Side-chain replacements in a minibinder for an AraC family transcriptional regulator

The target is an AraC family transcriptional regulator: MTDIQIAEHSEQATAAVRAQVPMAELADFFSQAFSDVMAALQEQGVQPVGPPFGKYYGQPGALVDVEAGFPVPGVIAPDGNVVPGSLPAGRIVEATHTGSFDTLANTYADIENFFSENKLKPSEVMWENYLADPETEQSPEHARTQICWPVD

The starting binder is: SEWEELSDEELRNLSEKEMKELMRILADVLIDPDTPRRVKRKAIRKFRVLQRAAGLNVDFIFLLYRALR

Predicted starting complex, target first:
Amino acid sequence: MTDIQIAEHSEQATAAVRAQVPMAELADFFSQAFSDVMAALQEQGVQPVGPPFGKYYGQPGALVDVEAGFPVPGVIAPDGNVVPGSLPAGRIVEATHTGSFDTLANTYADIENFFSENKLKPSEVMWENYLADPETEQSPEHARTQICWPVD
Amino acid sequence: SEWEELSDEELRNLSEKEMKELMRILADVLIDPDTPRRVKRKAIRKFRVLQRAAGLNVDFIFLLYRALR
């Protein structure tokens, strides 16, 4: 059973790259985007304030409308494809998925049931925080992803 | 289909070119609304193994779930 909660978030400034990317190219996109964002932050003397994220706009199709980057303390200067942005404030449904694939469908089904049971309207926009720790480096199947879904 | 029979170890041993081609095939399978749910589940599992073998240690939970719908 997935632990799901609603939390109140403040708006969070970000530095990220946004693109419409074929699903097959997402791994390369994320790797390049994270590298580009970290380089831009280093040049500006900025440290990220949390884990890397992926933010998804709308329903995925042939192209995925996605933004990949890091949360930052304040508005950064644009640098090539790296632009300032934000993660929205408000009521956010949070759930954490451990990297076991066998539980993937259960995690999202639990979230959908949570929306239904609590009469929540999920946003067309949501993001995931990709949580890192030493155990993940040695056992990638233990990777943790925090799902963050704005609701009305 | 031939990709359904590949083990995780065989997937990890593919060349970079083979991995990219297979990821394109799997993405097409996942996008197709007529693909049976059972086949989509297998495709997602293989896709995840390939992404990790390519060095990305994150899971795109939202996308993988949306593909199953």

All structures and effects on binding here are computational predictions, and none is measured.

1. Hypothetically, would L63→V make this binder worse at binding the target or better? Prediction: Better. In the binder's fourth helix, L63 rests against target L26, Y56, P60 and V64. Valine keeps most of these partners, trading target P60 for M23, while binder Q51 and V58 pick up target A27 and F34 respectively. A shorter hydrophobic side chain may let the surfaces settle closer. This variant becomes the baseline, the best design so far, on which the next round builds.

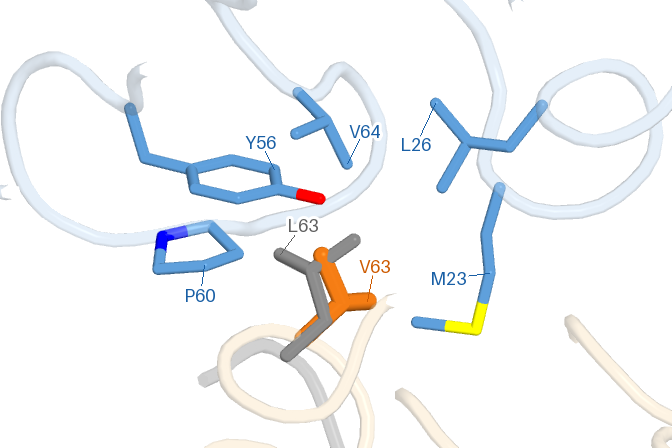
L63→V beside target M23, L26, Y56, P60 and V64, with the old side chain gray, the new one orange and target residues blue. Throughout, dashed lines are the polar contacts of just the one model drawn; some don't hold up in repeat predictions, and the text doesn't count them.

2. If we swap in R52→E, does the binder hold onto the target any differently? Prediction: Yes, its hold weakens. R52, in the binder's third helix, lies against target P140, whereas glutamate finds no lasting partner. Binder Q51 also leaves target A27. Shorter reach or reversed charge could be responsible, and the baseline keeps arginine.

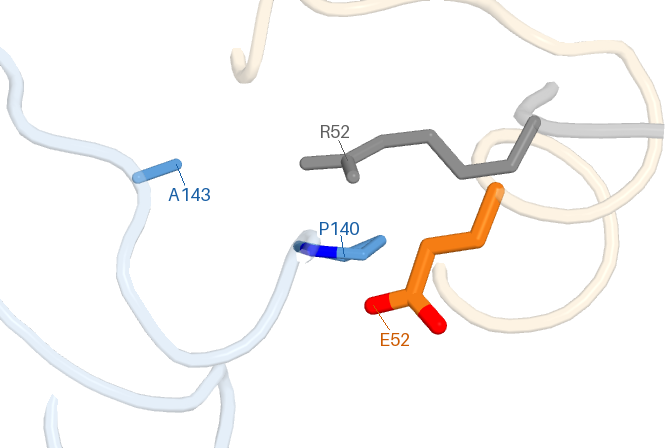
R52→E beside target P140 and A143.

3. Does F60→W represent an improvement in binding? Prediction: No, a large regression. From a binder loop, F60 nestles against the hydrophobic target residues L26 and F30. With tryptophan the binder cannot be placed reliably, so there are no new contacts to inspect. The larger ring system may simply not fit, and phenylalanine stays.

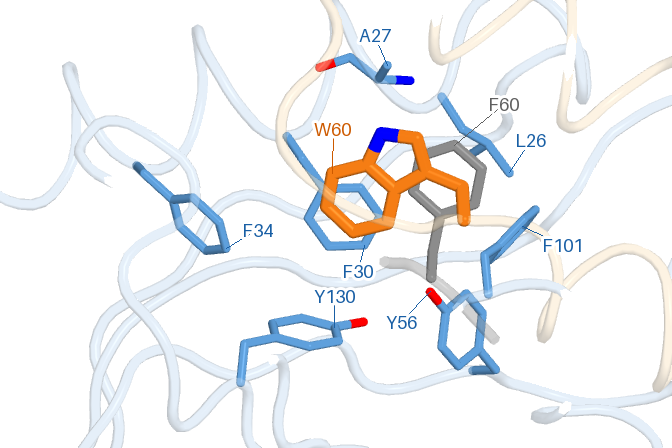
F60→W among target L26, A27, F30, F34, Y56, F101 and Y130.

4. Say we engineer D59→P into the binder. Gain, loss, or no real change in binding? Prediction: A large loss. In the same loop, D59 only grazes target G99, E128, Y130, A143 and T145, yet proline leaves the binding arrangement uncertain. Such light contacts do not explain the result, though aspartate might support a loop shape that proline disturbs. The replacement is dropped.

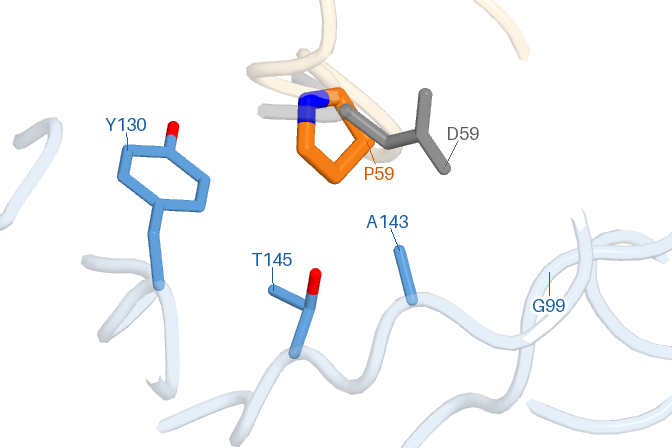
D59→P near target G99, Y130, A143 and T145.

5. Is F47→Y an improvement over the baseline for binding the target? Prediction: No, it is a step backward. F47, in the binder's third helix, sits against target M23 and A24. Tyrosine exchanges that packing for a hydrogen bond to the backbone of target M23. Elsewhere, binder R24 meets target A24 and binder Q51 loses target A27. The new bond apparently does not repay the lost packing, so F47 remains.

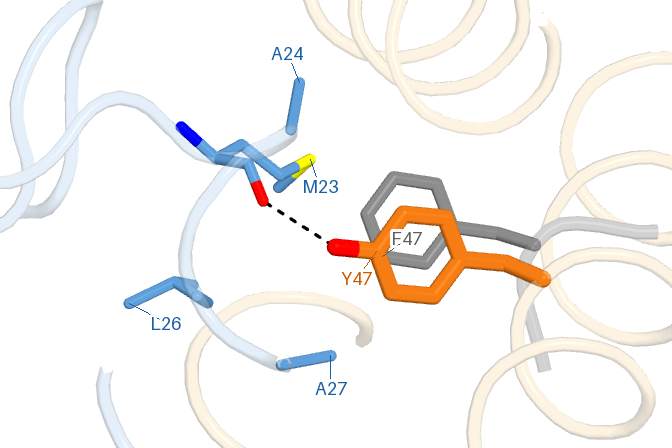
F47→Y beside target M23, A24, L26 and A27.

6. Would I44→W make the binder worse at binding or better? Prediction: Worse. Either side chain reaches target F101 from the binder's third helix, but the surroundings shift. Binder I31 and R48 gain contacts, while binder K20 loses its salt bridge to target D28 and binder F47 comes off target M23 and A24. The extra bulk seems to push the binder into a poorer position, and it is not kept.

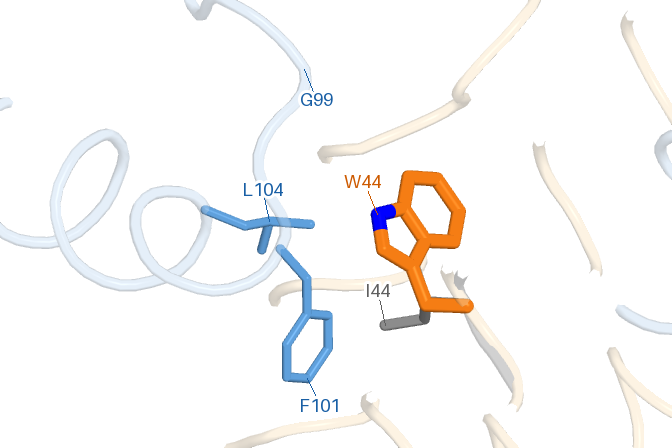
I44→W near target G99, F101 and L104, with the old binder laid onto the new pose.

7. If we swap in R52→K, does the binder hold on any differently? Prediction: Not really; about the same as before. Lysine gives up arginine's contact with target P140 and just brushes target T136 and E137, while binder D59 settles against target A143. Since both lysine and glutamate lose P140 and only glutamate fares worse, charge may matter more here than that contact. The baseline is unchanged.

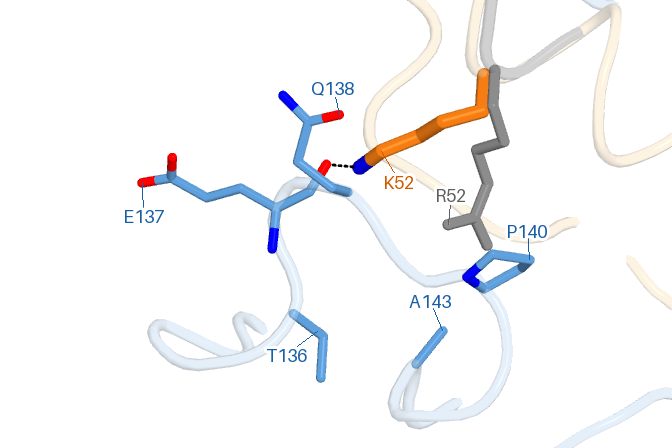
R52→K near target T136, E137, Q138, P140 and A143.

8. Does I44→D represent an improvement in binding? Prediction: No, a severe regression. Isoleucine offers a nonpolar surface to the ring of target F101, and with aspartate no dependable complex emerges. Pressing a charged group against that ring is probably costly. Together with round 6, this suggests a need for a moderately sized hydrophobic residue, and I44 stays.

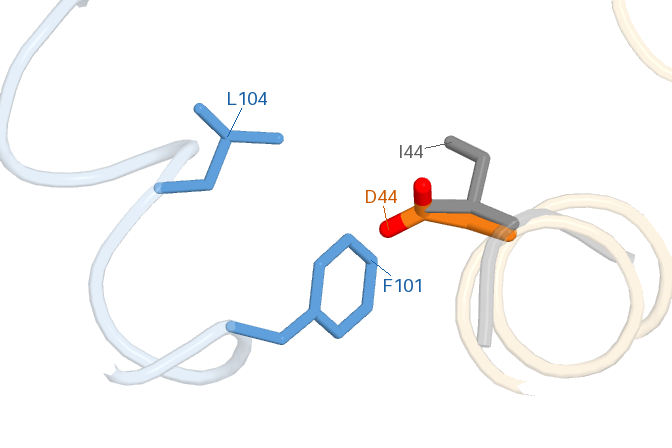
I44→D near target F101 and L104, with the variant laid onto the earlier design's pose.

9. Say we build I61→G into the binder. Gain, loss, or no real change? Prediction: Gain. At the start of the binder's fourth helix, I61 touches target H97, L104, Y108 and T145. Glycine gives up all that packing but retains the backbone hydrogen bond to target E128. Binder F60 now meets target A27, which binder Q51 leaves, and binder L68 reaches target F101. Relief of crowding or greater backbone freedom may let this segment sit better. G61 joins the baseline.

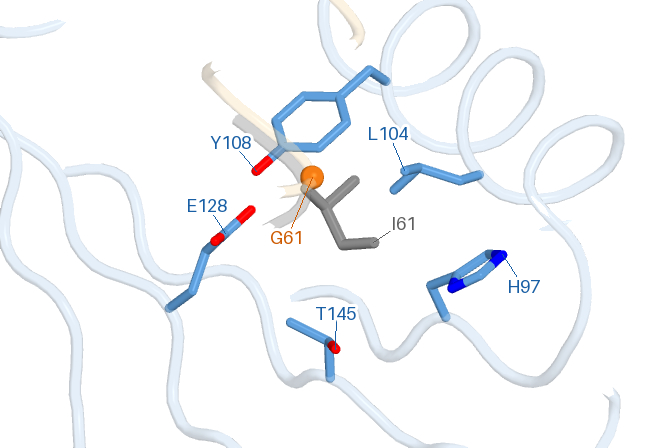
I61→G among target H97, L104, Y108, E128 and T145.

10. Is R41→I an improvement over the baseline? Prediction: No, it is on par. Binder R41 forms a salt bridge with target D102, and isoleucine has no persistent contact in its place. Salt bridges can contribute little overall because both charges also interact well with water, which may be the case here. R41 is retained.

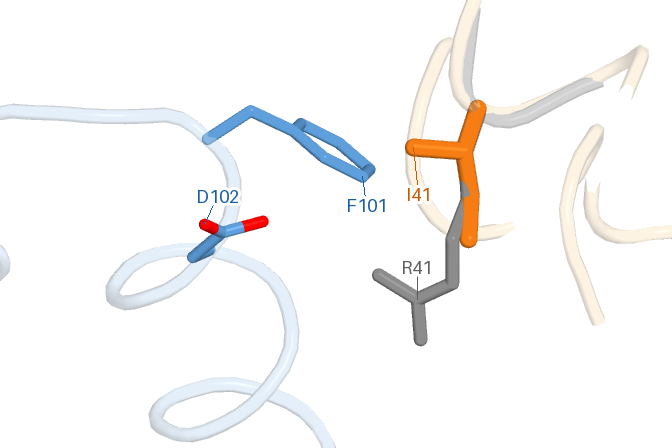
R41→I near target F101 and D102.

11. Hypothetically, would V58→I make binding worse or better? Prediction: Better. In the binder loop, V58 leans on target Y130. Isoleucine, one carbon larger, touches both Y130 and target F34. Fuller packing against these aromatic rings plausibly outweighs the contacts lost elsewhere, between binder L56 and target F30 and between binder L68 and target F101. I58 is carried forward.

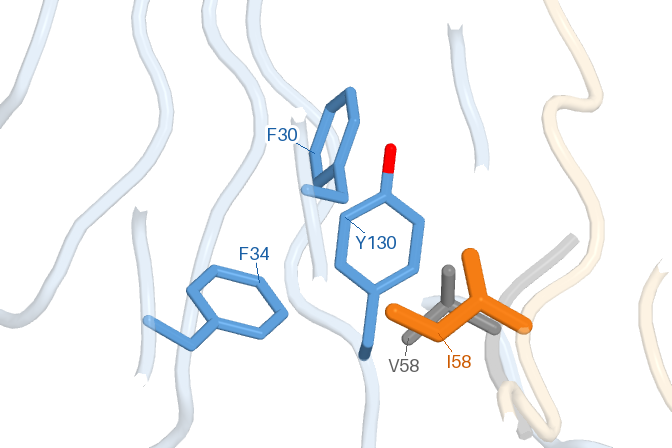
V58→I beside target F30, F34 and Y130.

12. If we swap in M19→R, does the binder hold onto the target any differently? Prediction: Not really; much as before. Neither side chain engages the target consistently from this spot in the binder's second helix. Binder R52 loses its hydrogen bond to the backbone of target P140, with no evident cost. The baseline keeps methionine.

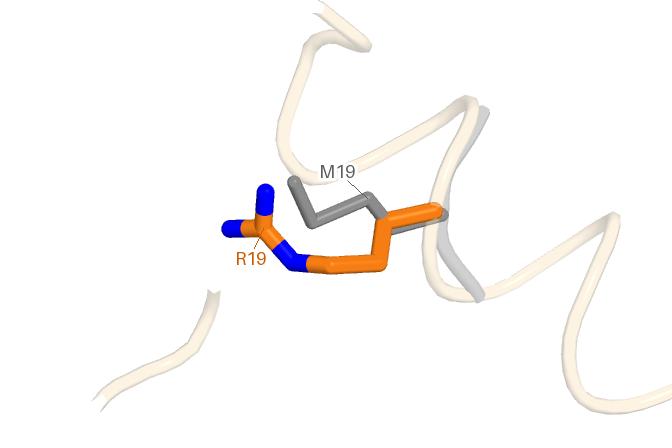
M19→R, with no target residue close enough to be drawn.

13. Does L14→A represent an improvement in binding? Prediction: No; binding is neither better nor worse. This binder loop position has no regular target partner with either residue. Elsewhere, binder I58 moves from target F34 to F30, and binder F47 loses target M23. These shifts appear to matter little, and the replacement is set aside.

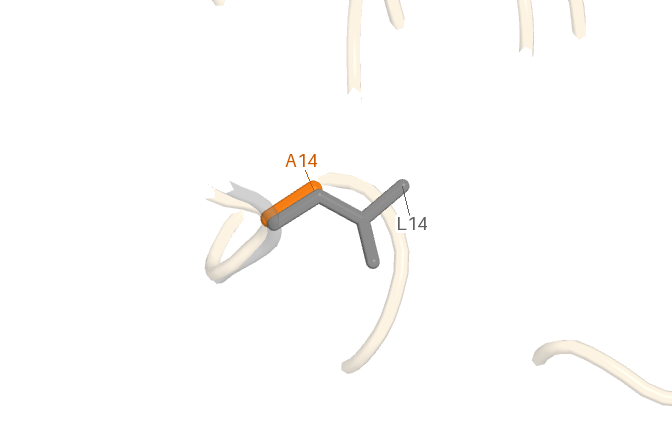
L14→A, with no target residue near enough to show.

14. Say we engineer N57→L into the binder. Gain, loss, or no real change? Prediction: Loss. Both residues lie against target P140 from the binder loop. With leucine, binder I58 adds target F30, but binder G61 loses its backbone hydrogen bond to target E128. Asparagine readily adopts turn conformations that suit leucine less well, so it may help align that bond. N57 stays.

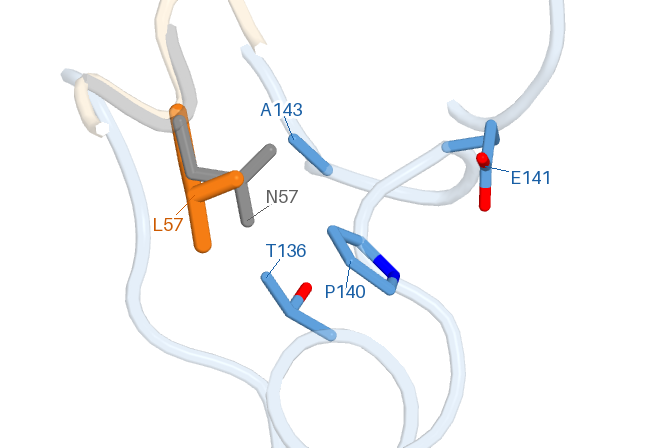
N57→L near target T136, P140, E141 and A143.

15. Is R66→K an improvement over the baseline for binding? Prediction: No, the two are level. From the binder's fourth helix, lysine preserves arginine's packing against target P60 and its salt bridge to target E112, but drops the hydrogen bond to target Q59. A long, positively charged side chain seems sufficient. The baseline continues with arginine.

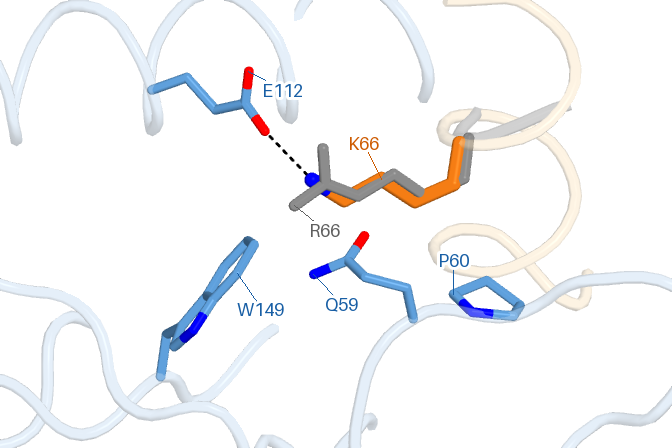
R66→K beside target Q59, P60, E112 and W149.

16. Would D59→W make the binder worse at binding the target or better? Prediction: Much worse. Where aspartate only skims the surface, tryptophan presses against target S100, F101, L104 and A143. Meanwhile binder R48 loses target F101, and binder M23 loses target A24. Added contact at one position need not help the whole interface. As with proline, losing aspartate may disturb the loop, and D59 remains.

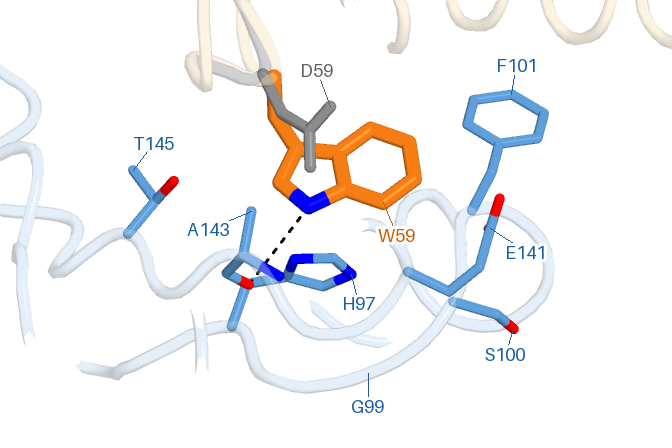
D59→W among target H97, G99, S100, F101, E141, A143 and T145.

17. If we swap in F62→R, does the binder hold on any differently? Prediction: Not really; the hold is similar. In the binder's fourth helix, F62 fits against target Y56, P60, Y108, M126 and W149, and its backbone hydrogen-bonds to target E128. Arginine keeps all of these and adds hydrogen bonds involving target G58, Q59 and Y108. Its long chain and flat end may stand in for the ring, with the new bonds offsetting the cost of burying a charge. Phenylalanine is retained.

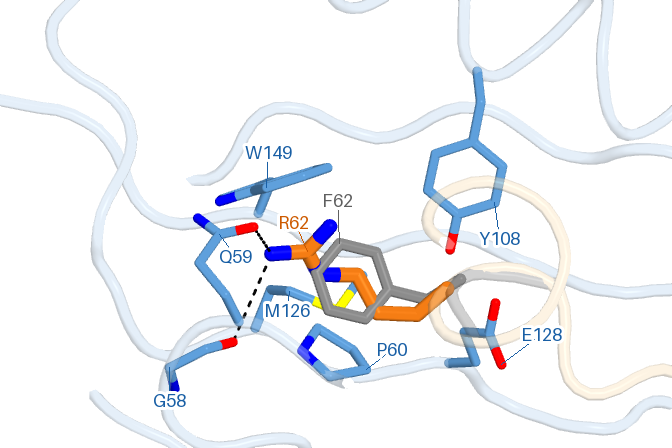
F62→R among target G58, Q59, P60, Y108, M126, E128 and W149.

18. Does L64→Y represent an improvement in binding? Prediction: Yes, an improvement. L64, in the binder's fourth helix, touches target F101, whereas tyrosine rests on target L104. Binder F47 also parts from target M23 and A24. The ring may suit the surface that binder I61 covered before round 9, although the contacts alone do not establish why it helps. Y64 enters the baseline.

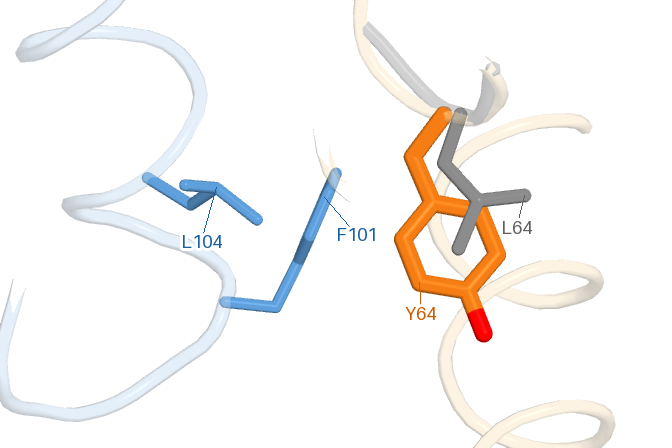
L64→Y beside target F101 and L104.

The best design overall carries V58→I/I61→G/L63→V/L64→Y. It is predicted to bind far better than the start, and its interface is modelled with confidence.

Its sequence is: SEWEELSDEELRNLSEKEMKELMRILADVLIDPDTPRRVKRKAIRKFRVLQRAAGLNIDFGFVYYRALR

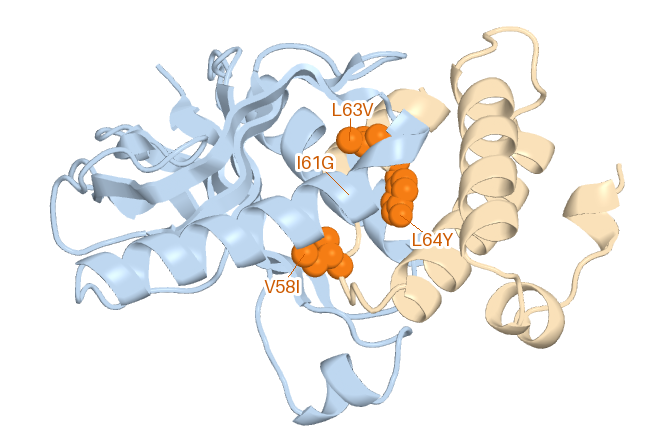
The whole final complex, with the target pale blue, the binder pale orange and the side chains that differ from the start as orange spheres.

What, then, does this target want from a binder? The predictions favor a largely hydrophobic interface built around binder positions 56 to 66. In the loop, they favor isoleucine at 58 against target Y130 and phenylalanine at 60 against target L26, A27 and F30. In the following helix, they favor glycine at 61, compact valine at 63 against target M23, L26 and Y56, and tyrosine at 64 against target L104. Binder position 62 accepts phenylalanine or arginine, and the backbones of 61 and 62 hydrogen-bond to target E128.

Around this core, the predictions favor a medium-sized hydrophobic residue at binder position 44 for target F101, phenylalanine over tyrosine at 47, and a positive charge at 52, with arginine or lysine equally acceptable at 66. The modelled complex also has salt bridges from binder K20 to target D28 and from binder R69 to target E112, though no round tests them directly. The binder replacements to avoid are tryptophan at 44 or 60, a negative charge at 44 or 52, leucine for N57, and proline or tryptophan for D59, however lightly that aspartate touches the target.